Researcher: The target is a tyrosinase C-terminal domain-containing protein from the fungus Laccaria, possibly just one domain of it. Our binder is a nanobody.

Target: MNFWDWTARIECEKYELGQSYTVIVFLGEVPEDPMDWLICPQFVGAHHAMVDSGRGPVLEEGFVHLSTAIAERSHLGSLEPKAVEPYLKKNLNWRVQKKDDSAAQLNSLEVCIFATRMIYPPDSHFPVPAEKRRFGSITHGRQGGCRSL

Starting nanobody: QVQLVESGGGLVQAGGSLKVSCAASGRIFSNRQYAWFRQAPGKEREFVSGIFFEVFKLYADSVKGRFTISRDNTKNTVSLQMDSLKPEDTAVYYCAAFRLGIGGGPPEPEGLYWGQGTQVTVSS

The predicted pose of the binder on its target:
Amino acid sequence: MNFWDWTARIECEKYELGQSYTVIVFLGEVPEDPMDWLICPQFVGAHHAMVDSGRGPVLEEGFVHLSTAIAERSHLGSLEPKAVEPYLKKNLNWRVQKKDDSAAQLNSLEVCIFATRMIYPPDSHFPVPAEKRRFGSITHGRQGGCRSL
Amino acid sequence: QVQLVESGGGLVQAGGSLKVSCAASGRIFSNRQYAWFRQAPGKEREFVSGIFFEVFKLYADSVKGRFTISRDNTKNTVSLQMDSLKPEDTAVYYCAAFRLGIGGGPPEPEGLYWGQGTQVTVSS
């Protein structure tokens, strides 16, 4: 018995924008007005980058959990990669928002999708990770997507 | 900080039905995965069913098609409807709650909670 647990990893150069920002993840069509991004039904989660007066290069890393949104919204009835990969290729989107709520672009941004195969061994009381996979193709080729396959 | 209390166990004839429930107290019902385990005399505790990511349901092969797990966020309960019961379903049924690690790591040890169990007995 097993299931897959899906996560977006967000990486960027911490100081690229010179201010704090939020990387927001969506499933479905993203509203045109940035004022709607954190309150729209497509919203999945966000990574808030707290930027002090420091300087780079420094890697900023965050995670947005996807499995619940996929399970609730996709109607796939499955979390298997064969079903989920096409769904995420079609529906996964992201945006960067500045402190004043306006849109920004992070040239260093990489949103890369990972999933862990979780198993229930017969003698275990909770699931354990068996295999973690990187799904670079889901976002590869997009601005802010994974740079390698 | 979190207590899990099972209820609804009892004696039922083979072929009958029973519903066990797990009530979670405390402030952290959300963002947890819930599972039912059972332990028969002389046997190891085994997974029965789980509800993950709010809606994703898993079943052990031995109970598929007979048991249905459900979650009620308004009552902070997770329930297991058990139909077509067999004598081999006789066990103490335990509710468990846990968080999965970010990025698919193992469950957080401090976030793992067990109920005290409820006895289900299926007579032949």

Where does it sit?

Modeller: On a patch of strands, helices and loops, mainly through CDR2 and CDR3. Numbering is sequential along each chain, not an antibody scheme. All structures and binding changes here are computed, not measured.

Researcher: In the binder's CDR2, Glu54 grazes target Thr68 and Glu72. Which is predicted to bind more tightly, E54R or the starting baseline?

Modeller: The mutant. Arg54 packs against both and forms a salt bridge with Glu72, probably turning repulsion into attraction. It becomes the baseline.

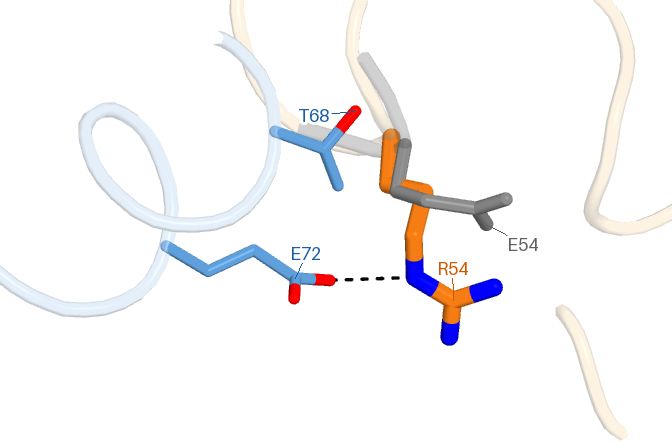
E54R beside target Thr68 and Glu72, with the old side chain gray, the new orange and target residues blue. The close-ups each come from a single predicted structure, whose polar contacts are dashed; a bond that most other predictions lack is treated as absent in the text.

Researcher: Say we engineer R54H/L100R, replacing that arginine and a CDR3 leucine resting on target Phe3. Predicted gain, loss or no real change?

Modeller: A large loss, with no reliable placement of the binder. Histidine may forfeit the salt bridge, and arginine may bury a charge, but their effects can't be separated.

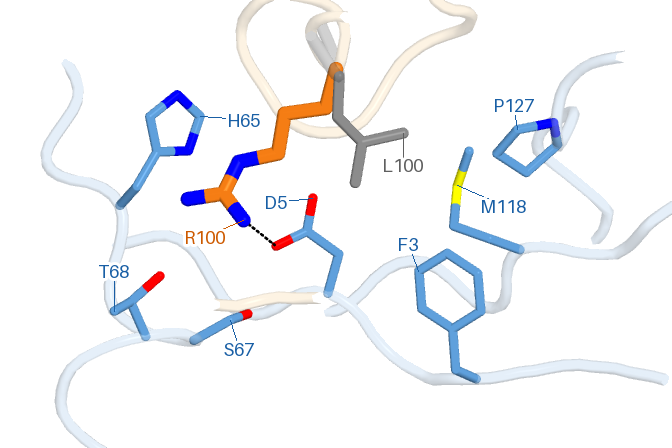
L100R with nearby target residues, including Phe3, Asp5 and His65.

Researcher: CDR3's Pro107 lies against target Phe126 and Pro127. Does P107S show enhanced predicted affinity over the baseline?

Modeller: No, comparable. Ser107 hydrogen-bonds to target Asp5 and touches Thr116, while binder Pro109 takes up Phe126. The loop seems to trade contacts evenly, and the baseline stays.

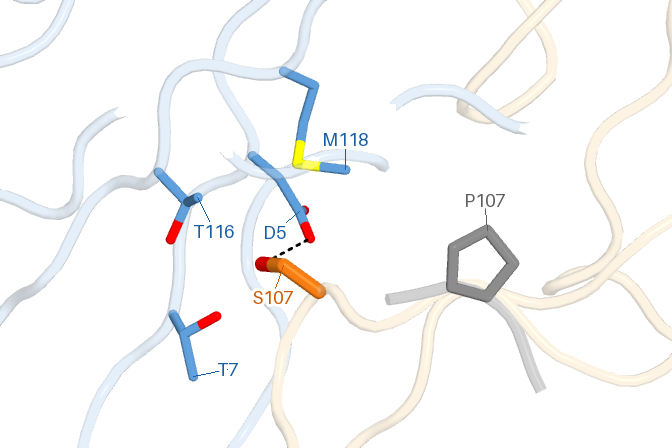
P107S near target Asp5 and Thr116, with the old binder overlaid on the new pose.

Researcher: CDR2's Phe53 meets target Phe3, Asp5, Ser67, Thr68 and Leu79. Would F53I likely compromise the hold?

Modeller: Yes, severely, in the prediction. No dependable pose emerges. A shorter, branched side chain probably can't fill the ring's space.

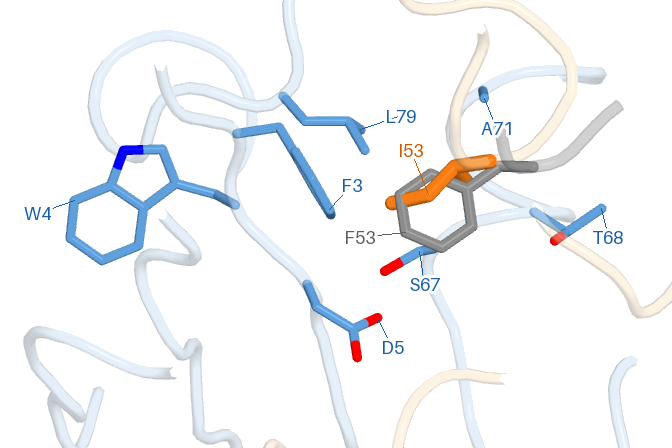
F53I among target residues including Phe3, Ser67, Thr68 and Leu79.

Researcher: CDR3's Pro106 rests on target Pro129. Which should bind more tightly, P106R or the baseline?

Modeller: Neither; they look equivalent. Arg106 only brushes target Val128 and Pro129, apparently finding no partner for its charge. We keep the baseline.

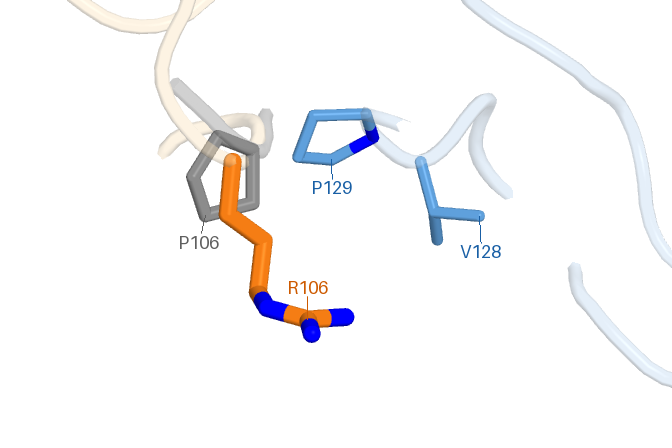
P106R beside target Val128 and Pro129.

Researcher: CDR3's Gly103 skims target Thr7, His65, Thr116 and Lys132. What change is expected from G103D?

Modeller: No real change, so it isn't kept. Asp103 touches target Phe63 and makes a salt bridge and backbone hydrogen bond with Lys132. The cost of shedding water may cancel the benefit.

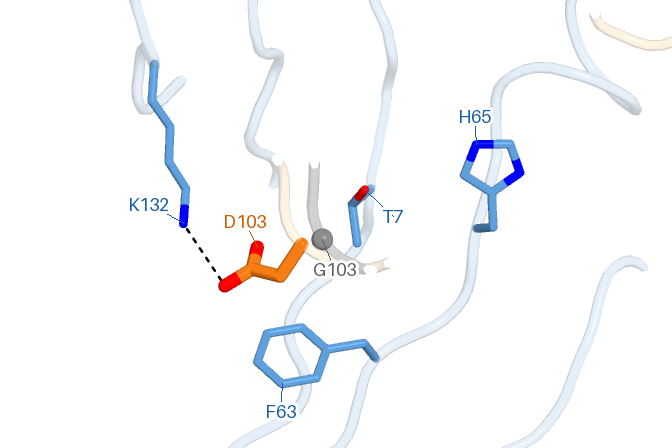
G103D near target Thr7, Phe63, His65 and Lys132.

Researcher: Nearby, binder Gly101 lightly touches target Asp5 and His65. Does G101R enhance predicted affinity?

Modeller: No, it is comparable, and the baseline stands. Arg101 only grazes Asp5, forming no salt bridge, so its charge probably goes unused.

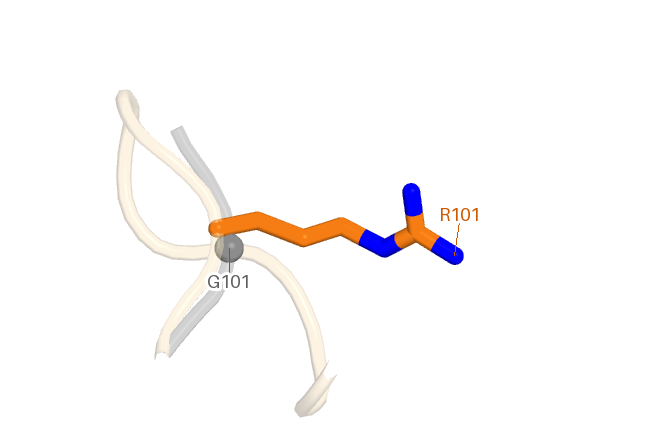
G101R, with no target residue close enough to draw.

Researcher: Binder Pro106 still rests on target Pro129, and CDR3's Pro109 has no lasting contact. Would P106Y/P109Y likely compromise the hold?

Modeller: Unlikely; it is predicted to tighten. Tyr109 hydrogen-bonds to target Asp5 and packs against Met118, Phe126 and Pro127, while Tyr106 lies along Lys132. Binder Pro107 shifts toward Asp5, and Gly105 gains a backbone hydrogen bond to Lys132. The rearranged loop seems to fit better, though this mutant can't divide the credit. Both tyrosines join Arg54 in the baseline.

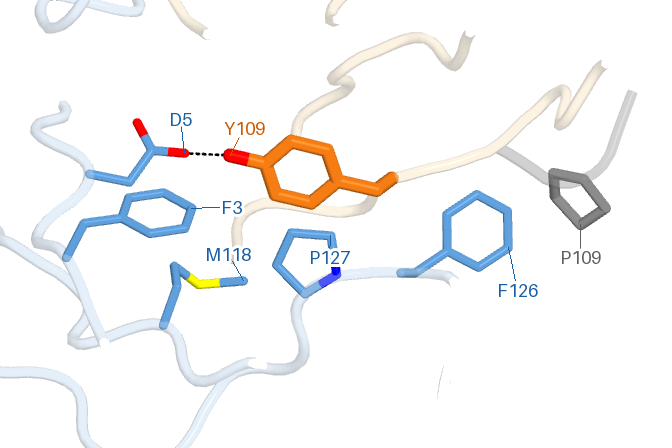
P109Y near target Asp5, Met118, Phe126 and Pro127, with the old binder overlaid on the new pose.

Researcher: CDR2's Phe52 contacts target Phe3, Tyr120 and Pro127. Does the prediction favor F52I or the baseline?

Modeller: The baseline. Ile52 retains only Phe3, suggesting that it takes a broad ring to span all three.

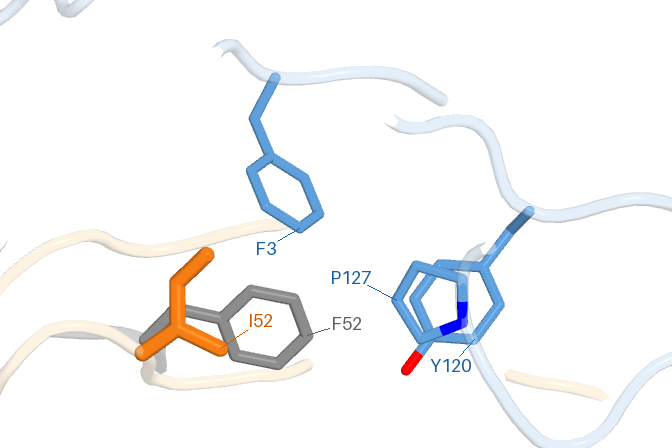
F52I with target Phe3, Tyr120 and Pro127.

Researcher: CDR1's Tyr34 makes no consistent contact with the target. Say we engineer Y34F: predicted gain, loss or neither?

Modeller: Loss. Phe34 makes none either, so direct contacts don't explain it. Binder Tyr109 loses target Met118, hinting that the missing hydroxyl helps position CDR3.

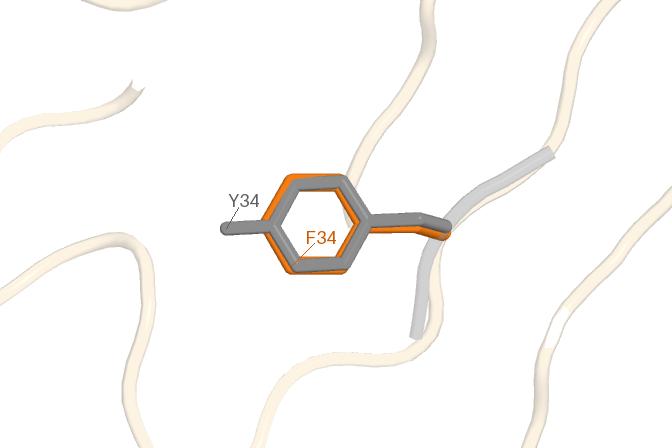
Y34F, with no target residue close enough to draw.

Researcher: CDR2's Phe56 lies against target Phe3, Ser78 and Leu79. Does F56R enhance predicted affinity?

Modeller: No, it is greatly diminished, and the binder finds no convincing pose. This largely nonpolar patch probably suits a ring much better than a charge.

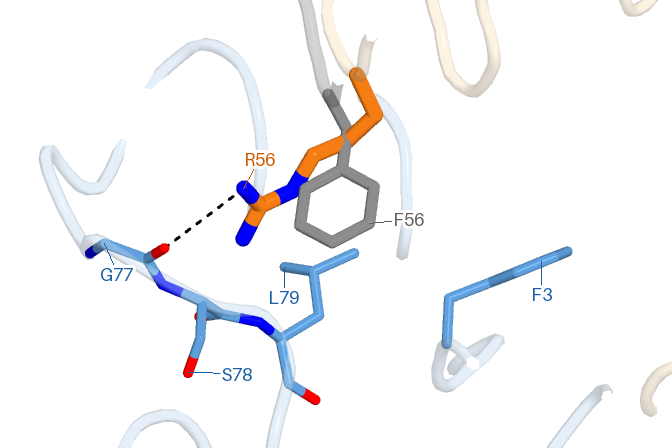
F56R near target Phe3, Gly77, Ser78 and Leu79.

Researcher: Binder Tyr109 hydrogen-bonds to target Asp5 and touches Met118, Phe126 and Pro127. Would Y109H likely compromise the hold?

Modeller: Yes, the predicted loss is large. His109 merely brushes Phe126, and binder Gly105 loses its bond to target Lys132. Histidine is probably too short to reach Asp5 and too polar for that packing, which argues that Tyr109 matters in this loop.

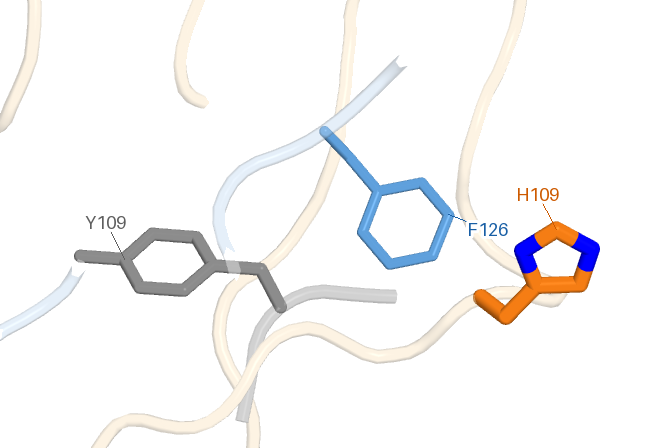
Y109H beside target Phe126, with the old binder overlaid on the new pose.

Researcher: CDR2's Leu58 touches target Met1 and Phe3, and binder Pro107 now meets target Asp5, Thr116 and Met118. Which should bind more tightly, L58I/P107S or the baseline?

Modeller: The baseline, by far. Ile58 keeps both partners, but Ser107 has no stable contact, and binder Gly105 and Tyr106 leave target Lys132. Proline may matter more in the rearranged loop than it did earlier, though L58I could also be responsible.

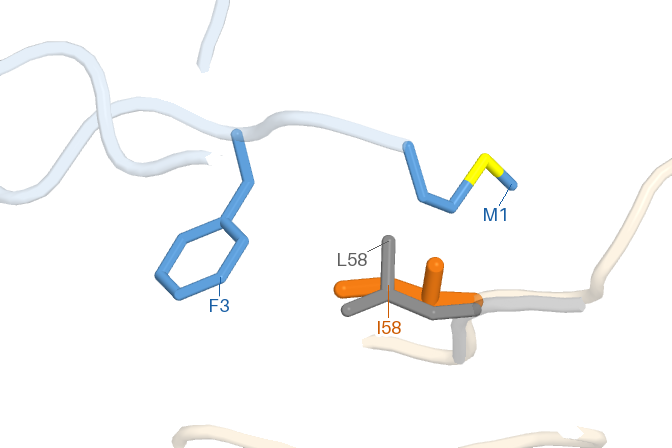
L58I beside target Met1 and Phe3.

Researcher: CDR3's Ile102 sits against target Thr7, Phe63 and His65. What change is expected from I102F?

Modeller: A loss. Phe102 keeps Thr7 and Phe63 but gives up His65. The flat ring may fit this spot less well than a compact, branched chain.

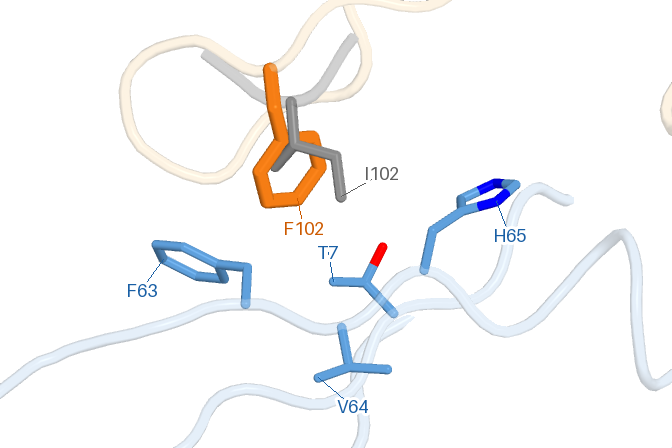
I102F near target Thr7, Phe63, Val64 and His65.

Researcher: CDR2's Val55 nestles against target Ala71 and Glu72. Does V55I enhance predicted affinity?

Modeller: No, it falls sharply. Ile55 touches only Ala71, and farther off, binder Phe98 and Trp114 lose target Pro127 and His125, respectively. One extra carbon against this helix may nudge the whole nanobody.

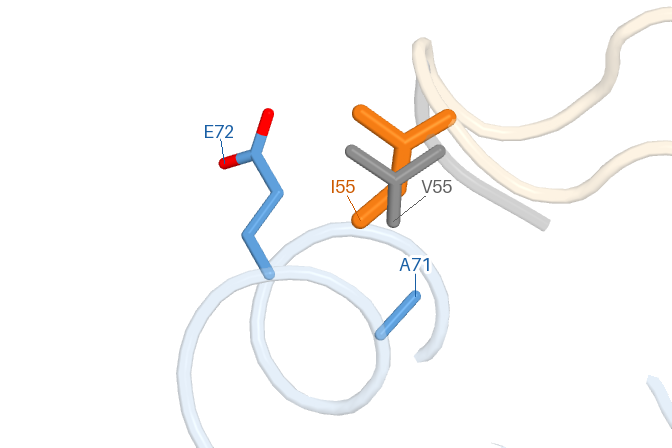
V55I beside target Ala71 and Glu72.

Researcher: Take binder Tyr34, with no lasting contact, and Phe52, on target Phe3, Tyr120 and Pro127. Would Y34F/F52I likely compromise the hold?

Modeller: Yes, it is predicted to weaken, as with each substitution alone. Phe34 stays off the target and Ile52 again keeps only Phe3, so neither appears to compensate for the other.

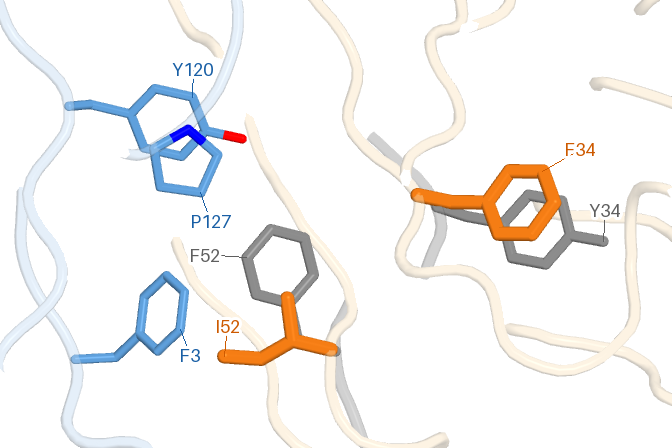
Y34F/F52I with target Phe3, Tyr120 and Pro127.

Researcher: Which design comes out best overall?

Modeller: E54R/P106Y/P109Y. It is predicted to bind far better than the start, with moderate confidence in the modelled interface.

Final nanobody: QVQLVESGGGLVQAGGSLKVSCAASGRIFSNRQYAWFRQAPGKEREFVSGIFFRVFKLYADSVKGRFTISRDNTKNTVSLQMDSLKPEDTAVYYCAAFRLGIGGGYPEYEGLYWGQGTQVTVSS

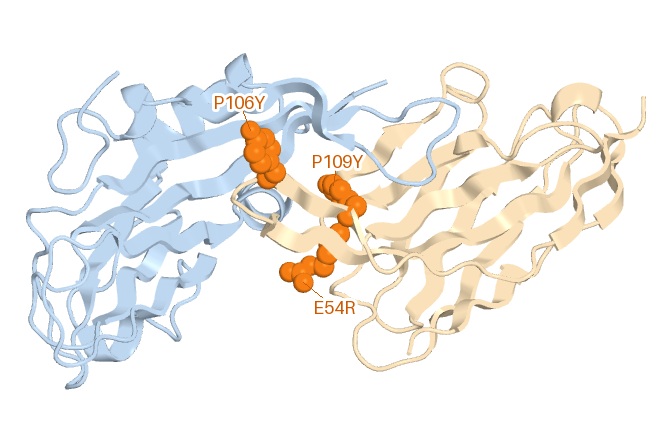
The final complex, with the target pale blue, the binder pale orange and the changed side chains as orange spheres.

Researcher: So what does this target want from a binder?

Modeller: The predictions favor aromatic rings at binder positions 52, 53 and 56, around target Phe3, Tyr120 and Leu79. Against the target's helix, they favor arginine at 54 to pair with Glu72, and a small valine at 55. In CDR3 they favor isoleucine at 102 and tyrosine at 109, linking target Asp5 with Met118, Phe126 and Pro127. Tyrosine at 106 and proline at 107 accompany that arrangement, though their separate contributions are uncertain. Binder Tyr34 is worth keeping despite its lack of contact.

They argue against replacing the CDR2 rings with isoleucine or a charge, enlarging 55 or 102, and shortening 109 to histidine. Added charges at 101, 103 and 106 bring no predicted benefit, even when a salt bridge forms.